Antibody Fv variants against a Pantoea HTH luxR-type domain-containing protein

Target sequence: MELKNRHGQKVSLTTDEISLTWFFMTGMEMNKIADWMALPVHAAYYIKQRLMKKLGVKNNSEFIIWFINYRETSENEKAAQSIPERRVGIIK

Starting Fv: VH: EVQLQESGPSLVKPSQTLSLTCSVTGDSISSGLWSWIRKFPGNKLEYMGYILDEELIFYHPSLKSRISITRDTSKNQYYLQLNSVTTEDTATYYCARFYGAYWGQGTSVTVSS VL: DIVLTQSPATLSVTPGDSVSLSCRASQSVDRNLHWYQQKSHESPRLLIKYASTRLSGIPSRFSGSGSGTDFTLSINSVETEDFGMYFCQQTAKELSTFGGGTKLEIK

The site comprised the target's helical residues Thr15, Asp16, Asp35, Val41, His42, Ala43, Tyr46, Ile47 and Arg50, and a nonpolar loop of Ala38, Leu39 and Pro40. Heavy-chain CDR-H1 and CDR-H3 covered that loop, while CDR-H2 ran from target His42 to Arg50. The light chain met target His42 and Asp35, the latter through a salt bridge from framework Lys49. Numbering is sequential along each chain and follows no antibody scheme. All structures and rankings were computed, so every statement about binding is a prediction, not a measurement.

1. Light-chain T91F and E94H ranked about level with the starting design, which remained the incumbent. Thr91 in CDR-L3 had grazed target Pro40, whereas Phe91 packed against Pro40 and His42 and made a backbone hydrogen bond to His42. Light-chain His94 kept the contact with target His42, and light-chain Tyr50 gained a hydrogen bond to the target's Leu39 backbone. The added contacts brought no evident benefit.

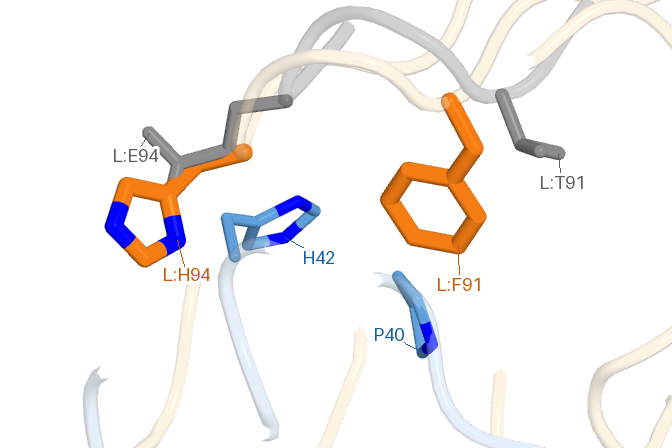
Light-chain T91F and E94H beside target Pro40 and His42, with old side chains gray, new ones orange and target residues blue. Throughout, dashed lines are the polar contacts of just the one model drawn; the description keeps to bonds found in a majority of the models.

2. Heavy-chain S30G and L56V with light-chain E94H ranked worse. Heavy-chain position 30 lost a faint contact with target Asp16, but heavy-chain Val56 and light-chain His94 still met target Tyr46 and His42, respectively. These small differences did not clearly explain the decline.

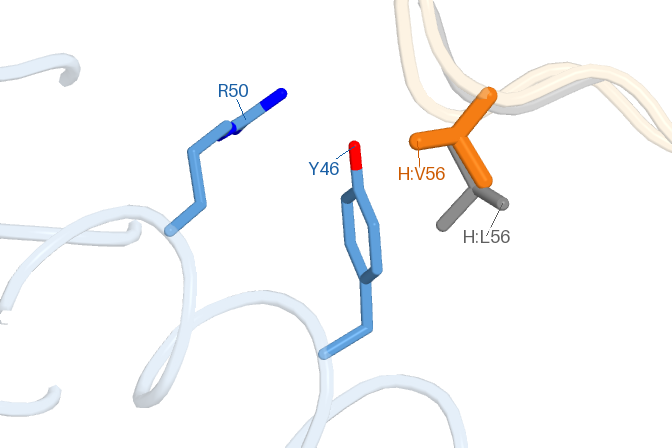
Heavy-chain L56V near target Tyr46 and Arg50, with the old binder overlaid on the new pose.

3. Heavy-chain L52E and Y99R with light-chain K49N ranked far worse, and the variant could not be placed reliably. Heavy-chain Leu52 had rested on target Ile47, while heavy-chain Tyr99 and light-chain Lys49 had engaged target Asp35. Putting a charge at a nonpolar contact and removing a salt bridge may both have hurt.

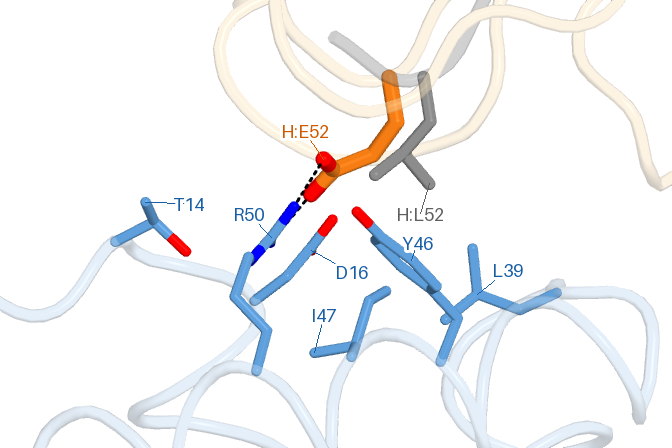
Heavy-chain L52E among target Asp16, Leu39, Tyr46, Ile47 and Arg50.

4. With heavy-chain Y50F and F98Y, the Fv ranked worse. Lacking the hydroxyl, Phe50 lost the hydrogen bond to target His42, while Tyr98 kept target Ala38 and Pro40 but not Leu39. Heavy-chain Tyr99 also lost its hydrogen bond to target Asp35. A new backbone hydrogen bond between light-chain Lys93 and target His42 apparently did not compensate.

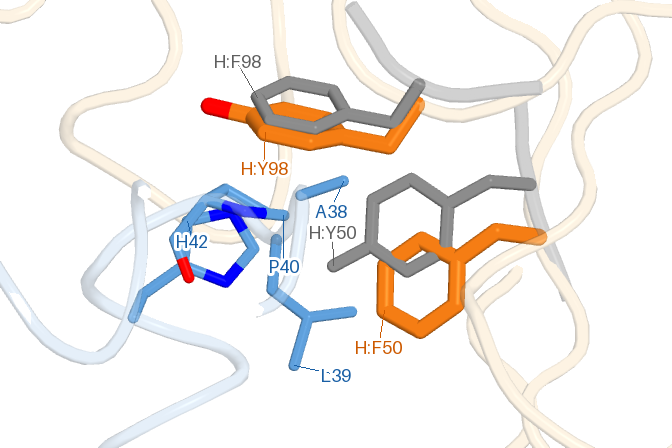
Heavy-chain F98Y and Y50F with target Ala38, Leu39, Pro40 and His42.

5. Heavy-chain L56I and F98M ranked worse. Ile56 reached target Arg50 as well as Tyr46, and Met98 added target Gly89 and Ile90 to the loop contacts. However, the pose moved, and heavy-chain Tyr99 traded its hydrogen bond to target Asp35 for packing against Pro40. The Fv may have touched more residues while fitting less well.

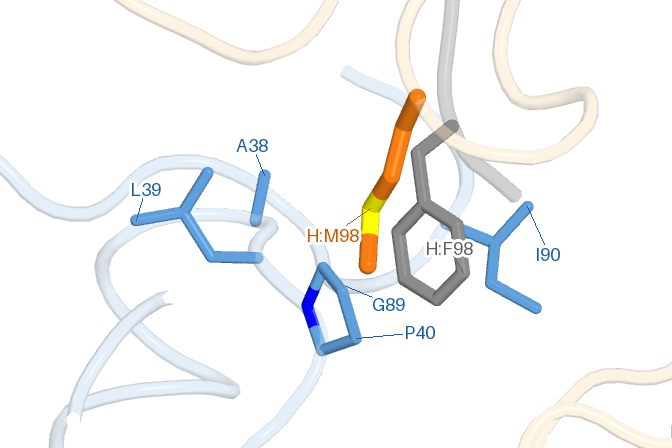
Heavy-chain F98M with target Ala38, Leu39, Pro40, Gly89 and Ile90, the old binder overlaid on the new pose.

6. The variant carrying heavy-chain L33F, L56V and F98L ranked far worse and gave no dependable pose. Leu33 and Phe98 had both covered target Leu39 and Pro40. Swapping them preserved their nonpolar character, which suggested that shape mattered too, although the edit facing target Tyr46 could have contributed.

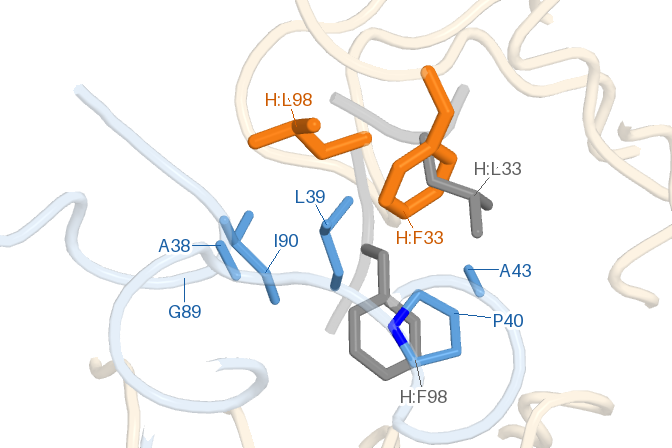
Heavy-chain L33F and F98L around target Ala38, Leu39, Pro40 and Ala43.

7. Heavy-chain Y50L, L52K and F98E ranked far worse, leaving the binding mode uncertain. The edits removed the hydroxyl that had bonded to target His42 and put charges where nonpolar side chains had met target Ile47 and the loop. Burying unpaired charges is generally costly, a plausible cause here.

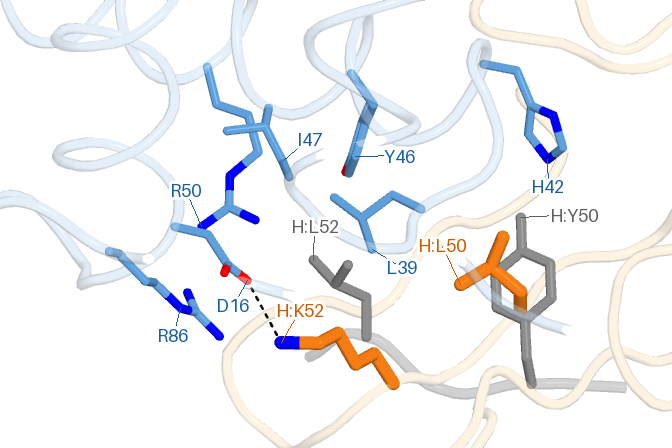
Heavy-chain L52K and Y50L near target His42, Tyr46, Ile47 and Arg50.

8. Together, heavy-chain D53S and E55N ranked far worse, with no trustworthy placement. Asp53 had formed a salt bridge with target Arg50, and Glu55 had brushed target Tyr46 and Arg50. Neutralizing both probably deprived CDR-H2 of its attraction to that arginine.

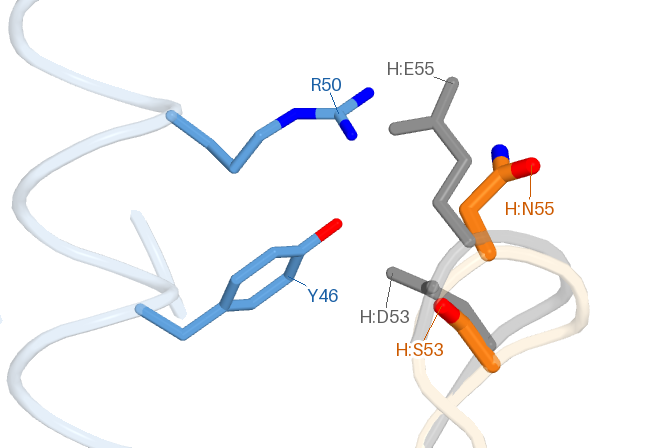
Heavy-chain E55N and D53S beside target Tyr46 and Arg50.

9. Heavy-chain L52I and D53W ranked far worse, and the pose was too uncertain to interpret. Tryptophan could not reproduce the salt bridge to target Arg50, and isoleucine, which branches nearer the backbone than leucine, may have fitted target Ile47 poorly. Neither effect was isolated.

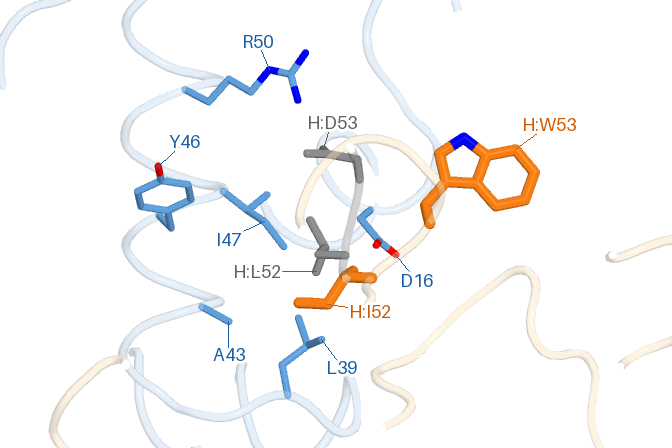
Heavy-chain L52I and D53W with target Ala43, Tyr46, Ile47 and Arg50.

10. Pairing heavy-chain G32N with Y99F gave a variant that ranked worse. Asn32 retained the backbone hydrogen bond to target Asp16. Phe99 lost the hydrogen bond to target Asp35 and only skimmed Ala38. Either that loss or the replacement of a flexible glycine could have been responsible.

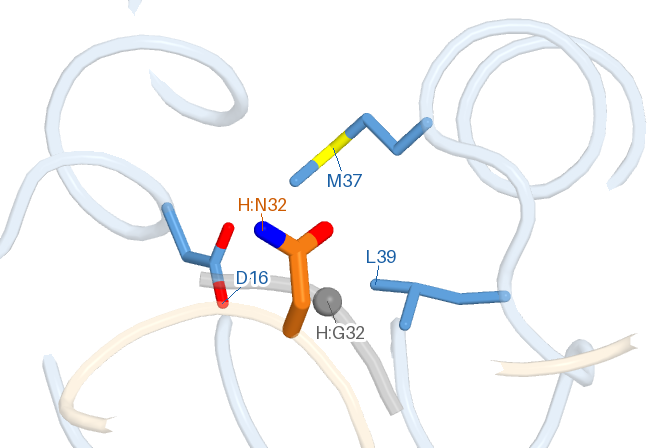
Heavy-chain G32N near target Asp16, Met37 and Leu39.

11. Heavy-chain Y99F with light-chain S96M ranked better and became the incumbent. Heavy-chain Phe99 again lacked the hydrogen bond, only brushing target Asp35 and Ala38. Light-chain Ser96 had made no lasting contact, but the longer, nonpolar Met96 reached the rings of target Pro40 and His42. That packing plausibly outweighed the lost bond, though S96M was never tried alone.

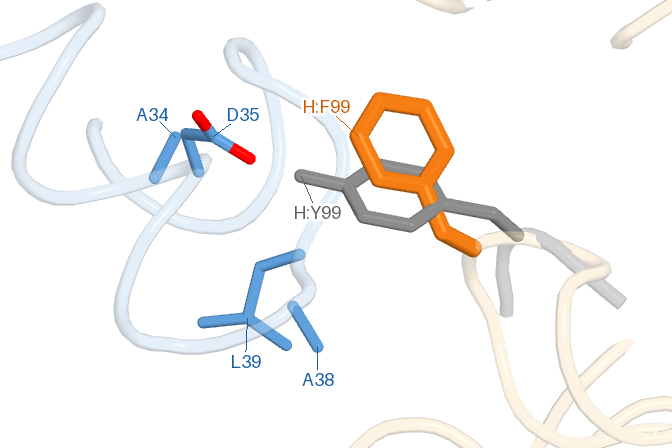
Heavy-chain Y99F with target Ala34, Asp35, Ala38 and Leu39.

12. Heavy-chain G32R and L52T with light-chain Y50F ranked far worse than the new incumbent and yielded no reliable complex. Heavy-chain Gly32 had lightly touched target Asp16 and Leu39, where arginine may have been too bulky. Threonine offered target Ile47 less nonpolar surface, and the light-chain ring that had leaned on target Asp35 lost its hydroxyl.

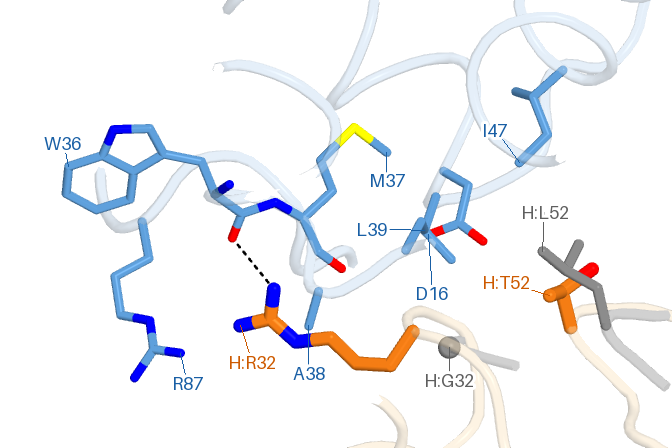
Heavy-chain G32R and L52T among target Asp16, Trp36, Met37, Leu39 and Ile47.

13. Heavy-chain F99G with light-chain Y50L and E94P ranked better, and all three edits were carried forward. Heavy-chain Gly99 gave up already marginal contacts, while light-chain Leu50 and Pro94 kept the packing against target Asp35 and His42, respectively. Heavy-chain Glu55 gained a backbone hydrogen bond to target Tyr46. Smaller side chains may have let the Fv settle more closely, but no single edit could be credited.

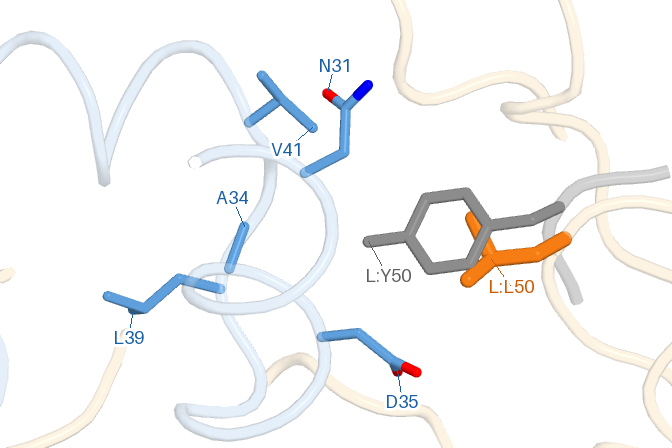
Light-chain Y50L near target Asn31, Ala34, Asp35, Leu39 and Val41.

14. Heavy-chain L52N with light-chain P94F ranked far worse. Heavy-chain Asn52 left target Ile47 to hydrogen-bond with Asp16, while light-chain Phe94 stayed against target His42. Heavy-chain Glu55 gained packing on target Arg50, and light-chain Thr91 a backbone hydrogen bond to target His42. Losing the nonpolar contact, or the proline's rigidity, may have cost more than these additions returned.

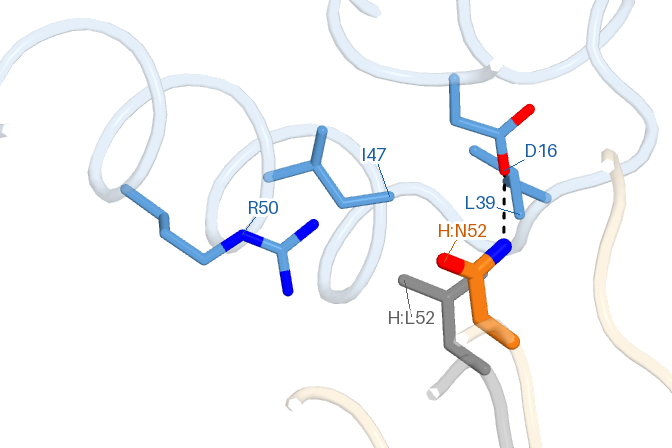
Heavy-chain L52N with target Asp16, Leu39, Ile47 and Arg50.

15. Heavy-chain L33M and E55D left the ranking essentially unchanged and were not kept. Met33 covered target Pro40 as leucine had. The shorter Asp55 lost the backbone hydrogen bond to target Tyr46 and the salt bridge that Glu55 by then made with target Arg50. Heavy-chain Tyr50 also lost its hydrogen bond to target His42. The contacts did not explain why these losses were tolerated.

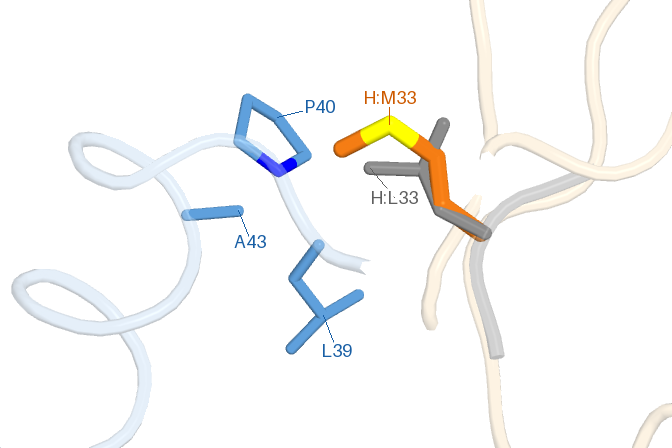
Heavy-chain L33M beside target Leu39, Pro40 and Ala43.

16. With heavy-chain L33I, Y50N and F98R, the variant ranked far worse and had no well-defined pose. Leu33 had met target Pro40, Tyr50 had bonded to target His42, and Phe98 had spanned the loop. Asparagine was perhaps too short to stand in for tyrosine, and charged arginine likely suited the nonpolar loop poorly.

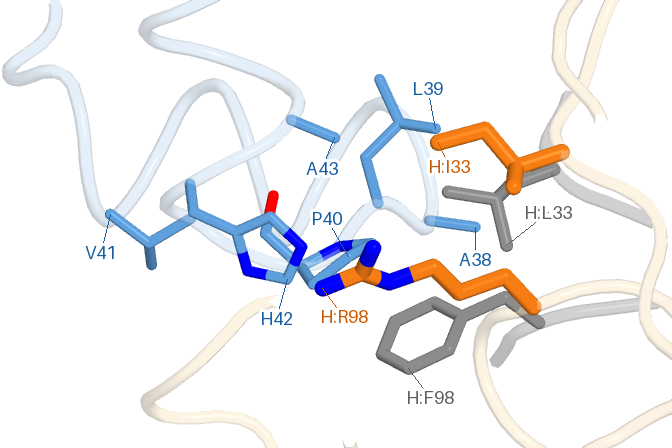
Heavy-chain F98R and L33I with target Ala38 through Ala43, the variant overlaid on the earlier design's pose.

17. Heavy-chain L33I and F98V ranked far worse, and no convincing placement emerged. Both original side chains had contacted target Pro40, with Phe98 also covering target Ala38 and Leu39. Two β-branched residues, one much smaller than the ring it replaced, probably could not rebuild that surface.

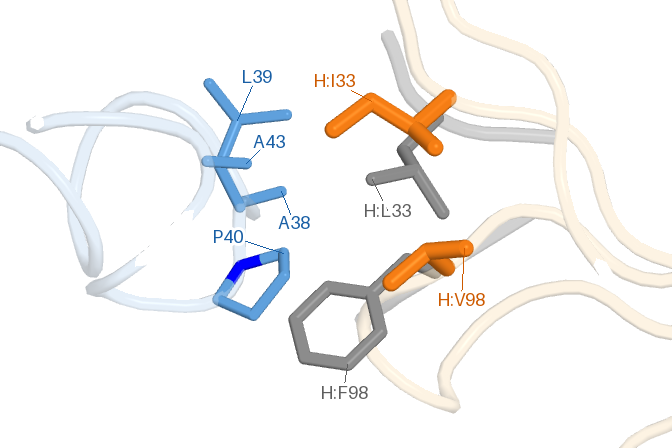
Heavy-chain F98V and L33I with target Ala38, Leu39, Pro40 and Ala43, the variant overlaid on the earlier design's pose.

18. Heavy-chain L33K and D53S ranked far worse. Lys33 left target Pro40 for Leu39 and a salt bridge with Asp16, while Ser53 lost the bridge to target Arg50. As the Fv shifted, heavy-chain Leu52 moved from target Ile47 to Leu39, heavy-chain Tyr50 packed against target Pro40 and His42, and heavy-chain Glu55 lost its bonds to target Tyr46 and Arg50. The new charge pair apparently could not replace the original CDR-H2 contacts.

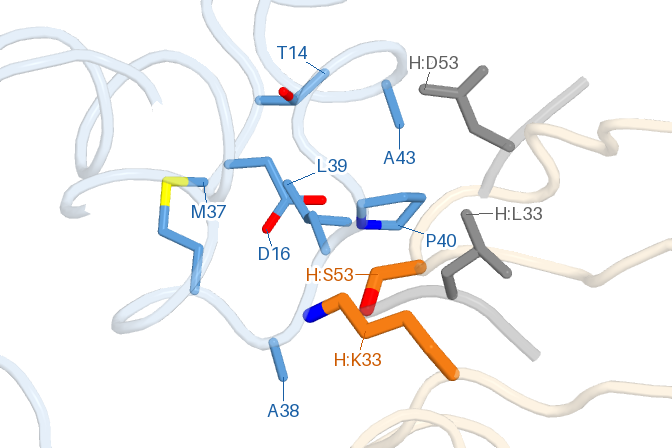
Heavy-chain L33K and D53S among target Asp16, Ala38, Leu39, Pro40 and Ala43.

The best design was variant 13: VH: EVQLQESGPSLVKPSQTLSLTCSVTGDSISSGLWSWIRKFPGNKLEYMGYILDEELIFYHPSLKSRISITRDTSKNQYYLQLNSVTTEDTATYYCARFGGAYWGQGTSVTVSS VL: DIVLTQSPATLSVTPGDSVSLSCRASQSVDRNLHWYQQKSHESPRLLIKLASTRLSGIPSRFSGSGSGTDFTLSINSVETEDFGMYFCQQTAKPLMTFGGGTKLEIK

It differed from the start by heavy-chain Y99G and light-chain Y50L, E94P and S96M. It ranked better than the starting Fv, and its interface was predicted with moderate confidence.

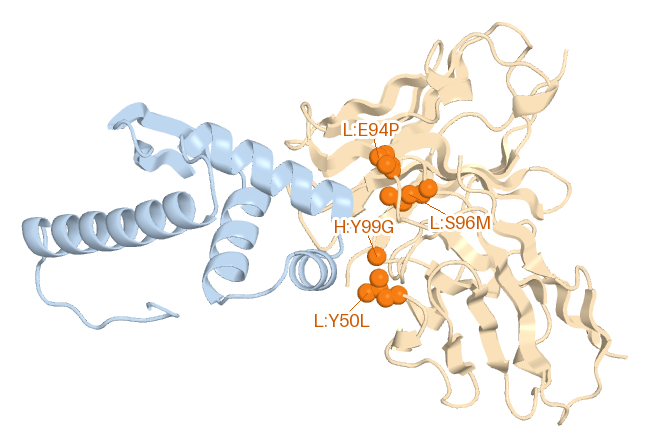
The whole final complex, with the target pale blue, the binder pale orange and side chains that differ from the start as orange spheres.

The predictions favored a shaped nonpolar center flanked by complementary charges, although every variant combined edits, so each positional preference is an inference. On the heavy chain, that meant phenylalanine at 98 over target Ala38 to Pro40, leucine or methionine at 33 against target Pro40, leucine at 52 against target Ile47, and aspartate at 53 facing target Arg50, with either acid at 55. Heavy-chain Ser31, Tyr50 and Leu56 completed the surface at target Thr15, His42 and Tyr46, respectively.

On the light chain, the favored design placed Met96 on target Pro40, Pro94 on target His42, and Leu50 and positively charged Lys49 at target Asp35. In that setting, heavy-chain position 99 needed no side chain. The predictions disfavored variants that made heavy-chain position 52 polar or charged, removed the acid at 53, or replaced Tyr50 or Phe98 on that chain, even conservatively. Extra contacts elsewhere did not make up for disturbing this center.